# Mutating a minibinder against a leucine-rich repeat protein

The target is a leucine-rich repeat protein from Tenacibaculum maritimum, or possibly one domain of it: MKISKGILLSIDSTDIKKGVLKLPETVKQICDKVIECNDDLVKVIAPSLTQIGNDNFYVCNALTTFDAPVLTQIGNYNFHECNALTTFDAPVLTQIGNYNFRVCNA

The starting design is an 82-residue minibinder: GLGRASGRVIKMEDEEGRELVVFIPGPERVFVQYEGKAYLVPPEASREFVEAVETSRSEEEMKARLRELSRRFLEEEERRRQ

Predicted complex (target, then binder):
């Protein structure tokens, strides 16, 4: 994965280990369109993440769990058609944009 | 009940098939998303959403209660914008 000044810029297939993407504690922010559709991704652990931008986690069919204890802000169009996503722990979340968690395109 | 409300993402449809999501990222945080737009449920109303999750005996019962709570909340939101 590529990180600059606390910002996650990209991930690759080697960053997902047995279905788990664990973000380093240096990652504070995910920008737009950083995390693509991935059928192998089951769980995200993001211990220091405070902000998610737009258009991340598009159609992650296997994603069930997102754990982000310090996440305060989510932008728009994230987790689109993540049909298995049932657990999203973000106890300090104060701002969420629009068009997240879309159920289906029918 | 169906377990703890905290951390739940509950996806459903209203009676017309329109998308409705109830999102409870933490113990006192409830968001309702309807037709793509997200709204924060104020603290005085959030308890009923949490109770619908924690006291319902089935997923069907829970979703029916959440649909009705969401409908009432969204009607109040619409009136406040008027």
């Amino acid at each position: 994965m590529k990180i600059s000044k606390g910002i996650l810029l990209s991930i690759d297939s080697t960053d997902i280990k047995k279905g788990v993407l664990k973000l380093p504690e240096t990652v504070k922010q995910i920008c737009d369109k950083v995390i693509e559709c991935n059928d192998d991704l089951v769980k995200v652990i993001a211990p220091s993440l405070t902000q998610i931008g737009n258009d991340n986690f598009y159609v992650c069919n296997a994603l069930t769990t997102f754990d982000a204890p310090v996440l305060t802000q989510i932008g728009n169009y994230n987790f689109h058609e993540c049909n298995a996503l049932t657990t999203f722990d973000a106890p300090v979340l104060t701002q969420i944009g629009n068009y997240n968690f879309r159920v289906c395109n029918a | 009940g169906l377990g703890r409300a905290s951390g739940r993402v509950i996806k459903m449809e209203d009676e017309e098939g329109r998308e409705l999501v109830v999102f409870i990222p933490g113990p006192e945080r409830v968001f309702v998303q309807y037709e793509g737009k997200a709204y924060l449920v104020p603290p005085e109303a959030s308890r009923e959403f949490v109770e619908a999750v924690e006291t319902s005996r089935s997923e069907e019962e829970m979703k029916a209660r959440l649909r009705e709570l969401s409908r009432r909340f969204l009607e109040e939101e619409e009136r406040r914008r008027q």

The site lies near the end of the target sequence, from C82 onward, and all lower-numbered residues named here belong to the binder. It consists of a short strand, T87 to D89, and the loops around it. Binder G7 and V9 pair backbone to backbone with target F88 and T86, while binder F23, P25 and F31 cover a hydrophobic patch formed by F88, A90, L93, I96 and F101. Polar groups on the binder reach the surrounding loops.

All structures and binding effects described here are computed, and confirming them would take experiments. Each mutant is made from, and compared with, the best design so far, called the incumbent.

## F31Q + K37Y + A38D

The mutant F31Q + K37Y + A38D ranks worse than the starting design. Originally, F31 in the binder's third strand rests on target L93 and I96, while in the fourth strand K37 grazes N98 and the A38 backbone hydrogen-bonds to it. The mutant cannot be placed reliably on the target. Lost hydrophobic cover is a plausible cause, but the mutations cannot be judged separately.

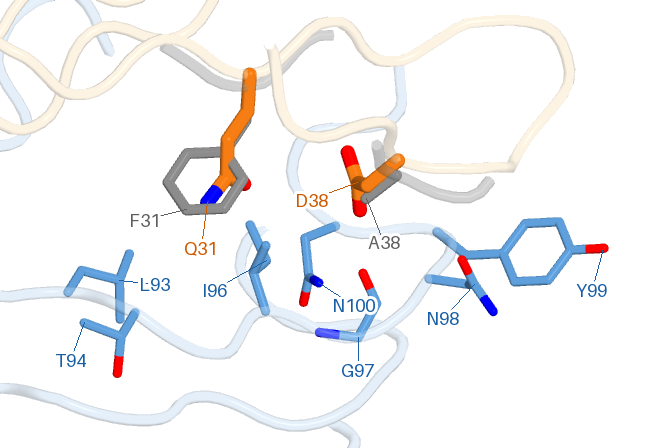
A38D and F31Q near target L93, I96 and N98, with old side chains gray, new ones orange and target residues blue. These views use one predicted model apiece and draw its polar contacts as dashes; the text follows the consensus of the predictions, so the two can differ.

## R29H

R29H leaves predicted binding essentially unchanged. The arginine, in a binder loop, hydrogen-bonds to the backbone of target L93, whereas the shorter histidine bonds to that of P91. One backbone partner appears to serve about as well as the other, and R29 stays.

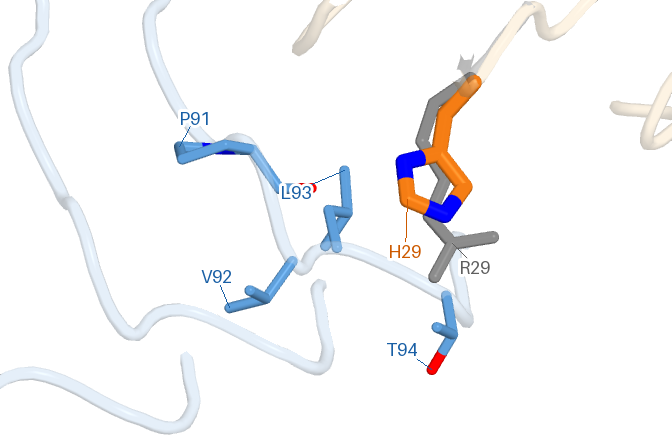
R29H beside target P91 to T94.

## K37Q

With K37Q, the ranking hardly moves. Lysine at this fourth-strand position only brushes target N98, and glutamine similarly brushes N98 and Y99. The positive charge seems to contribute little, and the starting design remains the incumbent.

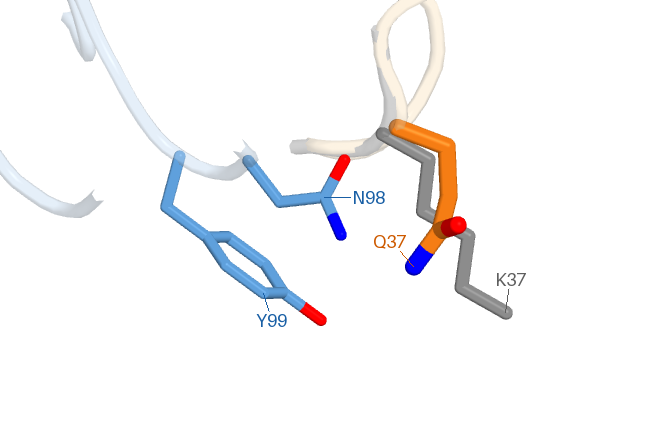
K37Q with target N98 and Y99.

## G7H

Predicted binding is reduced by G7H. Histidine keeps the first strand's backbone pairing with target F88 and adds packing and a hydrogen bond with D89. Elsewhere, however, binder V9 leaves F101, K11 leaves V103, and A38 loses its bond to N98. Making room for a ring where there was no side chain may shift the binder, costing more than the local gain.

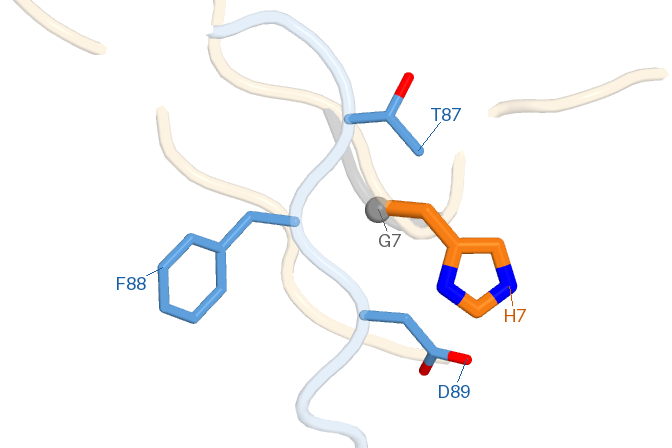
G7H against target T87, F88 and D89.

## A38T

A38T ranks better and becomes the incumbent. The backbone of this fourth-strand residue still bonds to target N98, and the threonine side chain now hydrogen-bonds to the backbone of G97. Alanine's methyl group cannot do this, so the gain probably comes from a small hydroxyl-bearing side chain reaching the target loop without disturbing the existing bond.

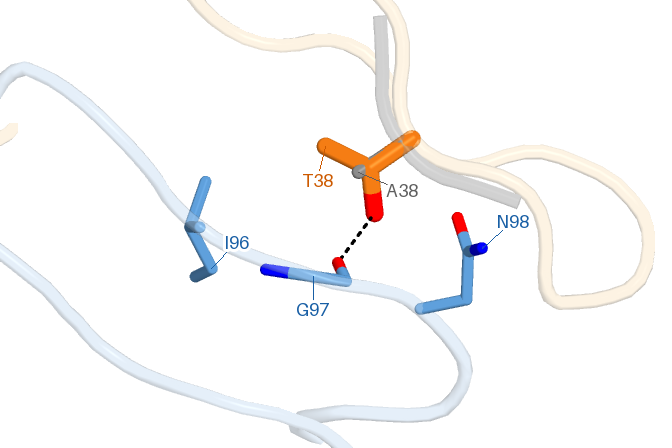
A38T beside target I96, G97 and N98.

## Q33E

Predicted binding is improved by Q33E, which is carried forward with T38. Glutamine in the third strand hydrogen-bonds to the backbone of target N100. Glutamate bonds to the backbones of both N100 and F101 and lies against Y99 and F101. The side chains are nearly the same size, but a carboxylate accepts hydrogen bonds at both oxygens, which likely suits backbone NH groups in this loop.

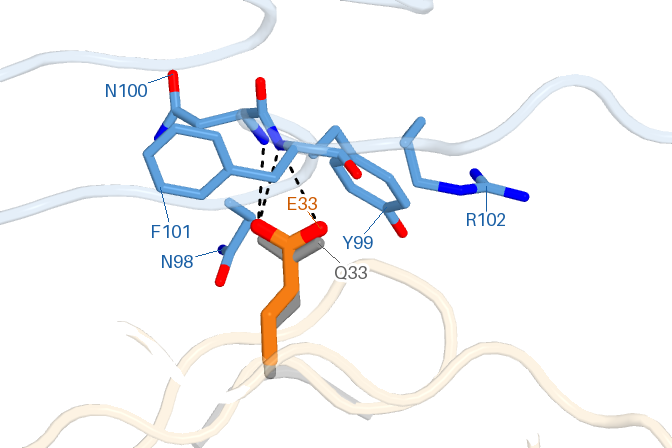
Q33E with the target loop from N98 to R102.

## Y34N

The Y34N mutant ranks level with the incumbent and is not kept. Neither residue makes a lasting target contact. Neighboring side chains in a strand point in opposite directions, which may explain why this position matters so much less than binder E33.

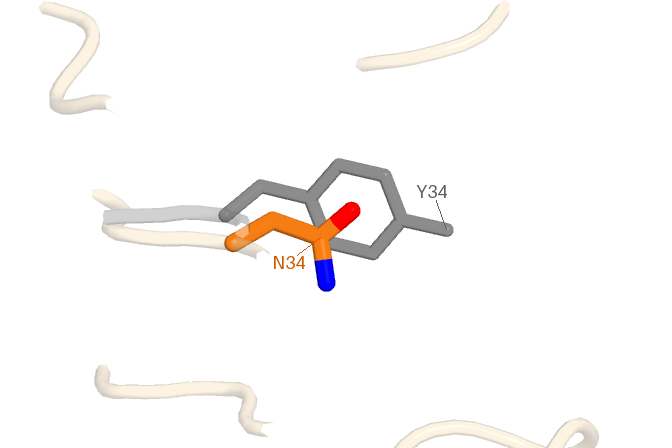
Y34N, with no target residue near enough to show.

## E35D

E35D makes no appreciable difference to predicted binding. Glutamate in this binder loop skims target Y99, and aspartate skims Y99 and R102. Shortening the acid keeps its charge but produces no salt bridge with the arginine, and the incumbent stands.

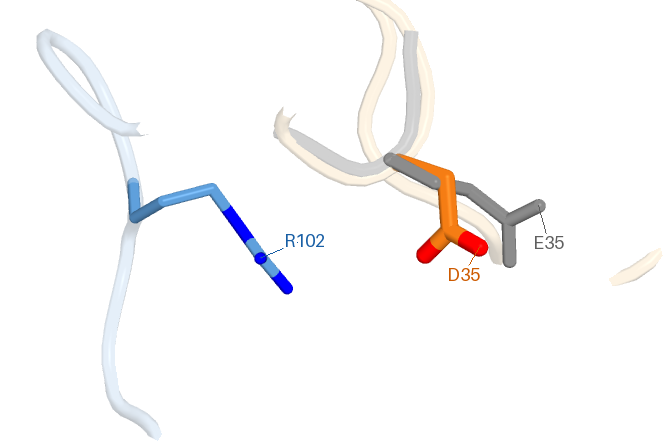
E35D near target R102.

## G7L + R8N + P25L

Together, G7L + R8N + P25L rank far worse. In the incumbent's first strand, G7 pairs with target F88 and R8 lightly touches T86, while loop residue P25 pairs with the A90 backbone and nestles against A90 and L93. No dependable bound arrangement emerges for the mutant. Leucine may crowd either compact position, in keeping with G7H, though no single mutation can be blamed.

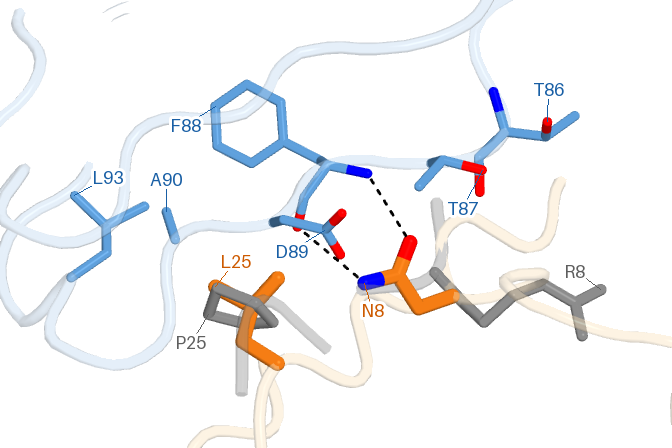
P25L and R8N with target T86 to A90 and L93.

## E19S

After E19S, predicted binding is about the same. The second-strand glutamate forms a salt bridge with target R102, lies against V103, and hydrogen-bonds to N105 and the V103 backbone. Serine has only glancing contact with these residues, while binder E33 gains a bond to the R102 backbone. That bond may compensate, or the glutamate's interactions may barely repay the cost of shedding water. The incumbent keeps E19.

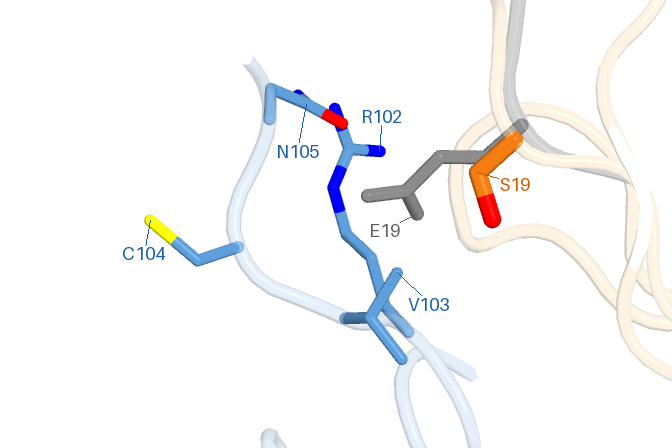
E19S beside target R102 to N105.

## I24L + E33A + T38R

Predicted binding is greatly reduced for I24L + E33A + T38R. Binder I24, in the second strand, only grazes target F88, but E33 and T38 hold the loop backbone at G97, N100 and F101. Alanine has no side-chain hydrogen-bonding group, and arginine is much longer than threonine. Losing this hold is a reasonable explanation, although the mutations are not separated and the mutant's position on the target is uncertain.

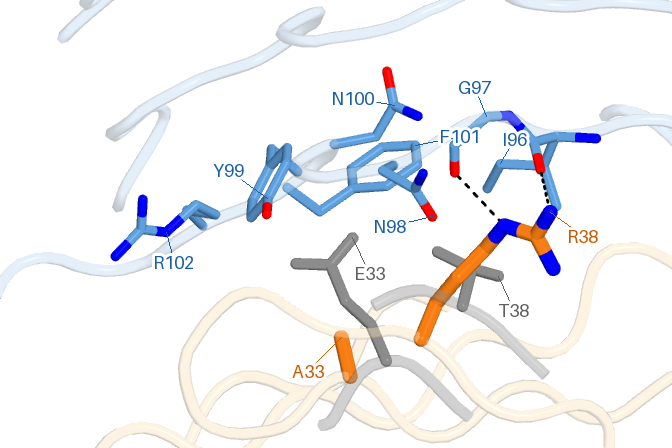
T38R and E33A along target I96 to R102.

## E13F

E13F ranks about equal to the incumbent and is set aside. Neither glutamate nor phenylalanine at this first-strand position engages the target consistently. Binder E19 gains a bond to the backbone of target C104, without evident benefit.

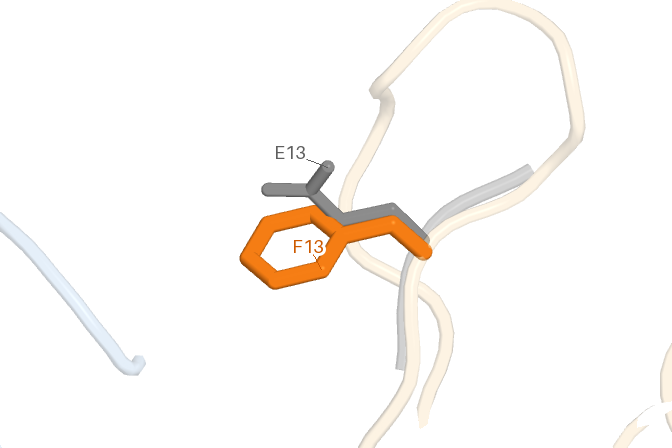
E13F, with no target residue close enough to appear.

## F23L + G26D + E35K

The combination F23L + G26D + E35K ranks far worse. Binder F23, in the second strand, spans target F88, L93, I96 and F101, whereas leucine reaches only F88 and F101. In the binder loops, D26 stays marginally in touch with P91, and K35 with Y99. Binder V9 trades F101 for F88 and R29 gains a bond to the P91 backbone, while P25 loses its pairing with A90 and E19 its salt bridge.

These changes suggest that the binder settles differently over an incompletely covered hydrophobic patch. F23L is not tested alone, however, and replacing the flexible G26 or reversing the charge at 35 could also contribute.

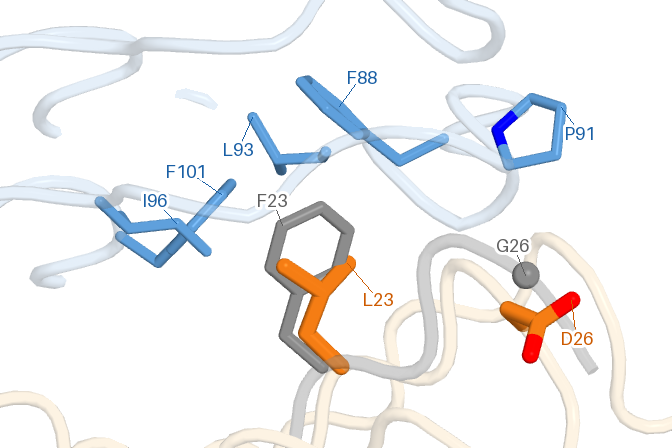
F23L and G26D with target F88, P91, L93, I96 and F101.

## P27L

Predicted binding is effectively unchanged by P27L, so proline stays. This binder loop residue just reaches target P91, and leucine finds no stable partner. Binder R29 also loses its bond to the L93 backbone, which, as with R29H, appears dispensable.

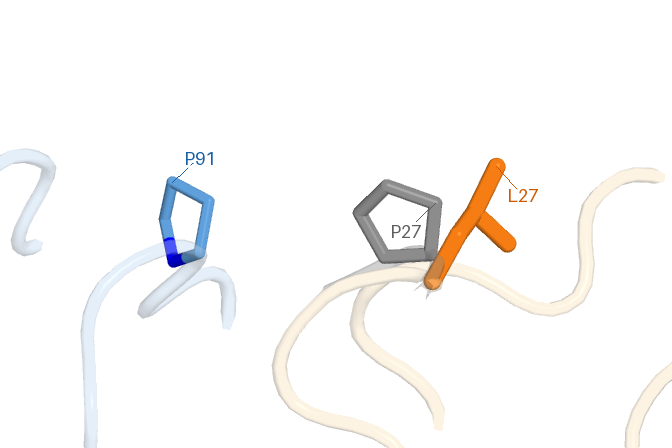
P27L near target P91.

## P25Y

P25Y sharply reduces predicted binding. Proline fits against target A90 and L93 while its backbone bonds to A90, and with tyrosine the complex cannot be modelled with confidence. The large aromatic ring probably does not fit this space, and the binder loop also loses proline's conformational restraint. The earlier mutant containing P25L is consistent with this reading.

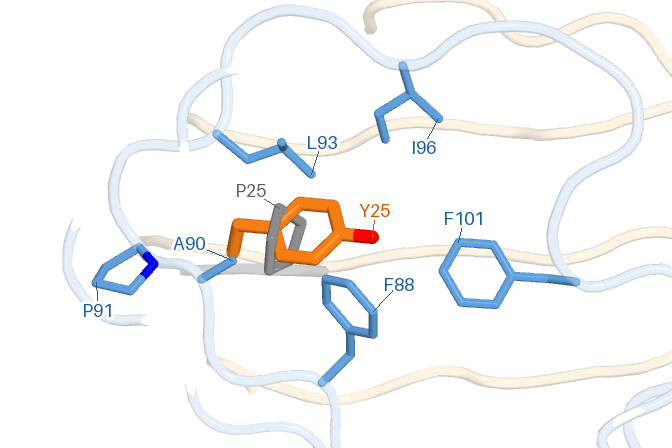
P25Y among target F88, A90, P91, L93, I96 and F101.

## G36Q

The G36Q mutant ranks far worse. Glutamine preserves the backbone pairing with target Y99 and adds packing against Y99 and R102, but binder E19 loses its salt bridge to R102. Since E19S gives up that bridge harmlessly, the contacts alone do not explain the result. Position 36 lies in the turn between the third and fourth strands, which may require backbone angles that glycine adopts most easily.

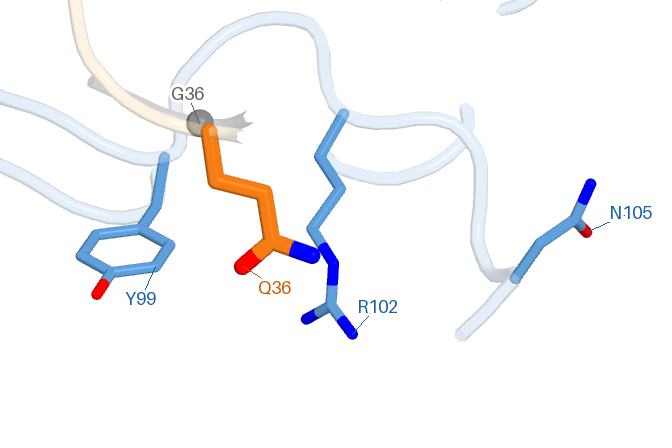
G36Q with target Y99, R102 and N105.

## K11R + E35D + F49M

With K11R + E35D + F49M, predicted binding is improved, and all three mutations enter the incumbent. Lysine in the first strand bonds to the backbone of target C82 and rests on V103. Arginine retains these contacts, adds a bond to the L85 backbone and lies against N83. Its broad guanidinium group is well suited to bridging backbone carbonyls.

Binder D35 only skims Y99 and R102 and is neutral on its own, and position 49, in the first helix, has no persistent target contact before or after. K11R is therefore the likeliest contributor, though no mutant isolates it.

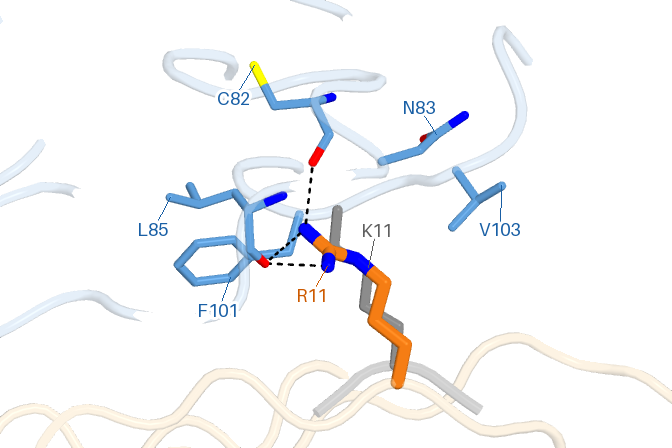
K11R with target C82, N83, L85 and V103.

## R11K + E33Q + D35E

Restoring starting residues through R11K + E33Q + D35E gives a design that ranks worse. Binder position 11 gives up target L85 and N83, position 33 retains only its bond to the N100 backbone, and position 35 remains peripheral. Binder V21 also loses its packing against F101. The decline agrees with the earlier gains, without showing how much each reversal costs.

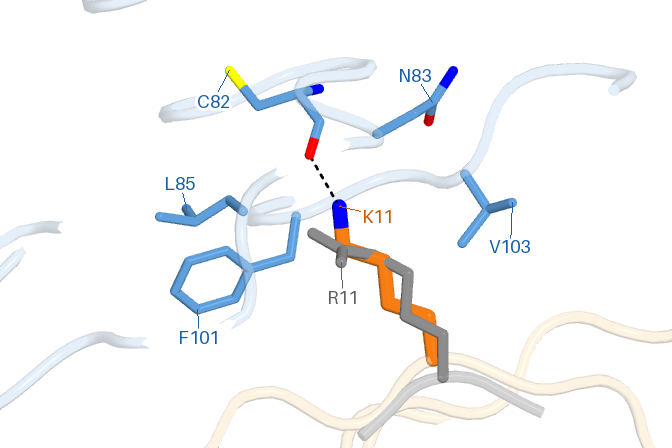
R11K with target C82, N83, L85 and V103.

## E13F in the R11 background

Made on the newer incumbent, E13F again leaves predicted binding about unchanged. Neither side chain holds a steady target contact, so the aromatic ring apparently has no surface to bury against. E13 is retained.

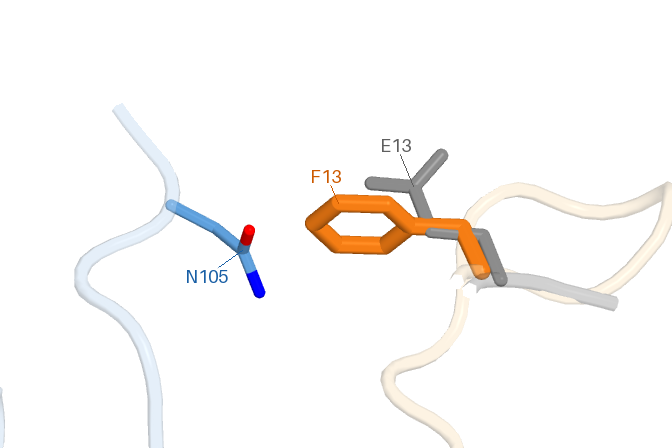
E13F near target N105.

## The final design and what the target favors

The best design carries K11R + Q33E + E35D + A38T + F49M. It ranks far better than the start, and its interface is predicted with confidence.

Final sequence: GLGRASGRVIRMEDEEGRELVVFIPGPERVFVEYDGKTYLVPPEASREMVEAVETSRSEEEMKARLRELSRRFLEEEERRRQ

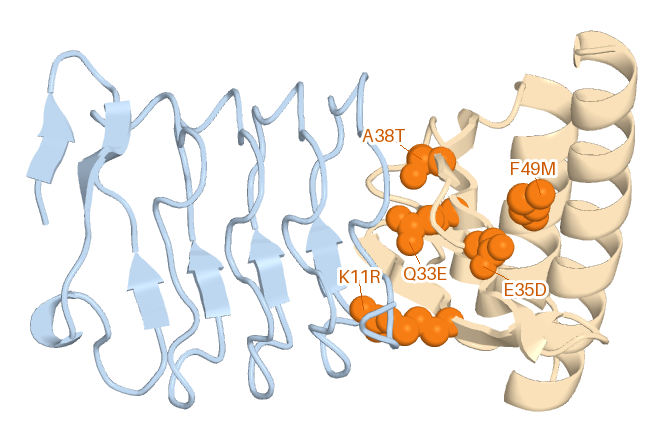
The final complex, with the target pale blue, the binder pale orange and side chains that differ from the start as orange spheres.

The predictions favor a binder that covers the target's hydrophobic patch and hydrogen-bonds to the backbone around it. Binder F23 supplies a broad aromatic center, supported by nonpolar V9, V21 and F31. At the rim, the preferred side chains are a carboxylate at 33 for target N100 and F101, a small hydroxyl-bearing residue at 38 for G97, and probably arginine at 11 for C82 and L85.

The predictions also favor keeping binder G7, P25 and G36, where the two backbones meet directly. The larger residues tried there rank worse even when they add contacts, and combinations that remove F23 or F31 are likewise disfavored. The single mutations tried at binder positions 13, 19, 27, 29, 34, 35 and 37 change little, so these appear to offer the most freedom.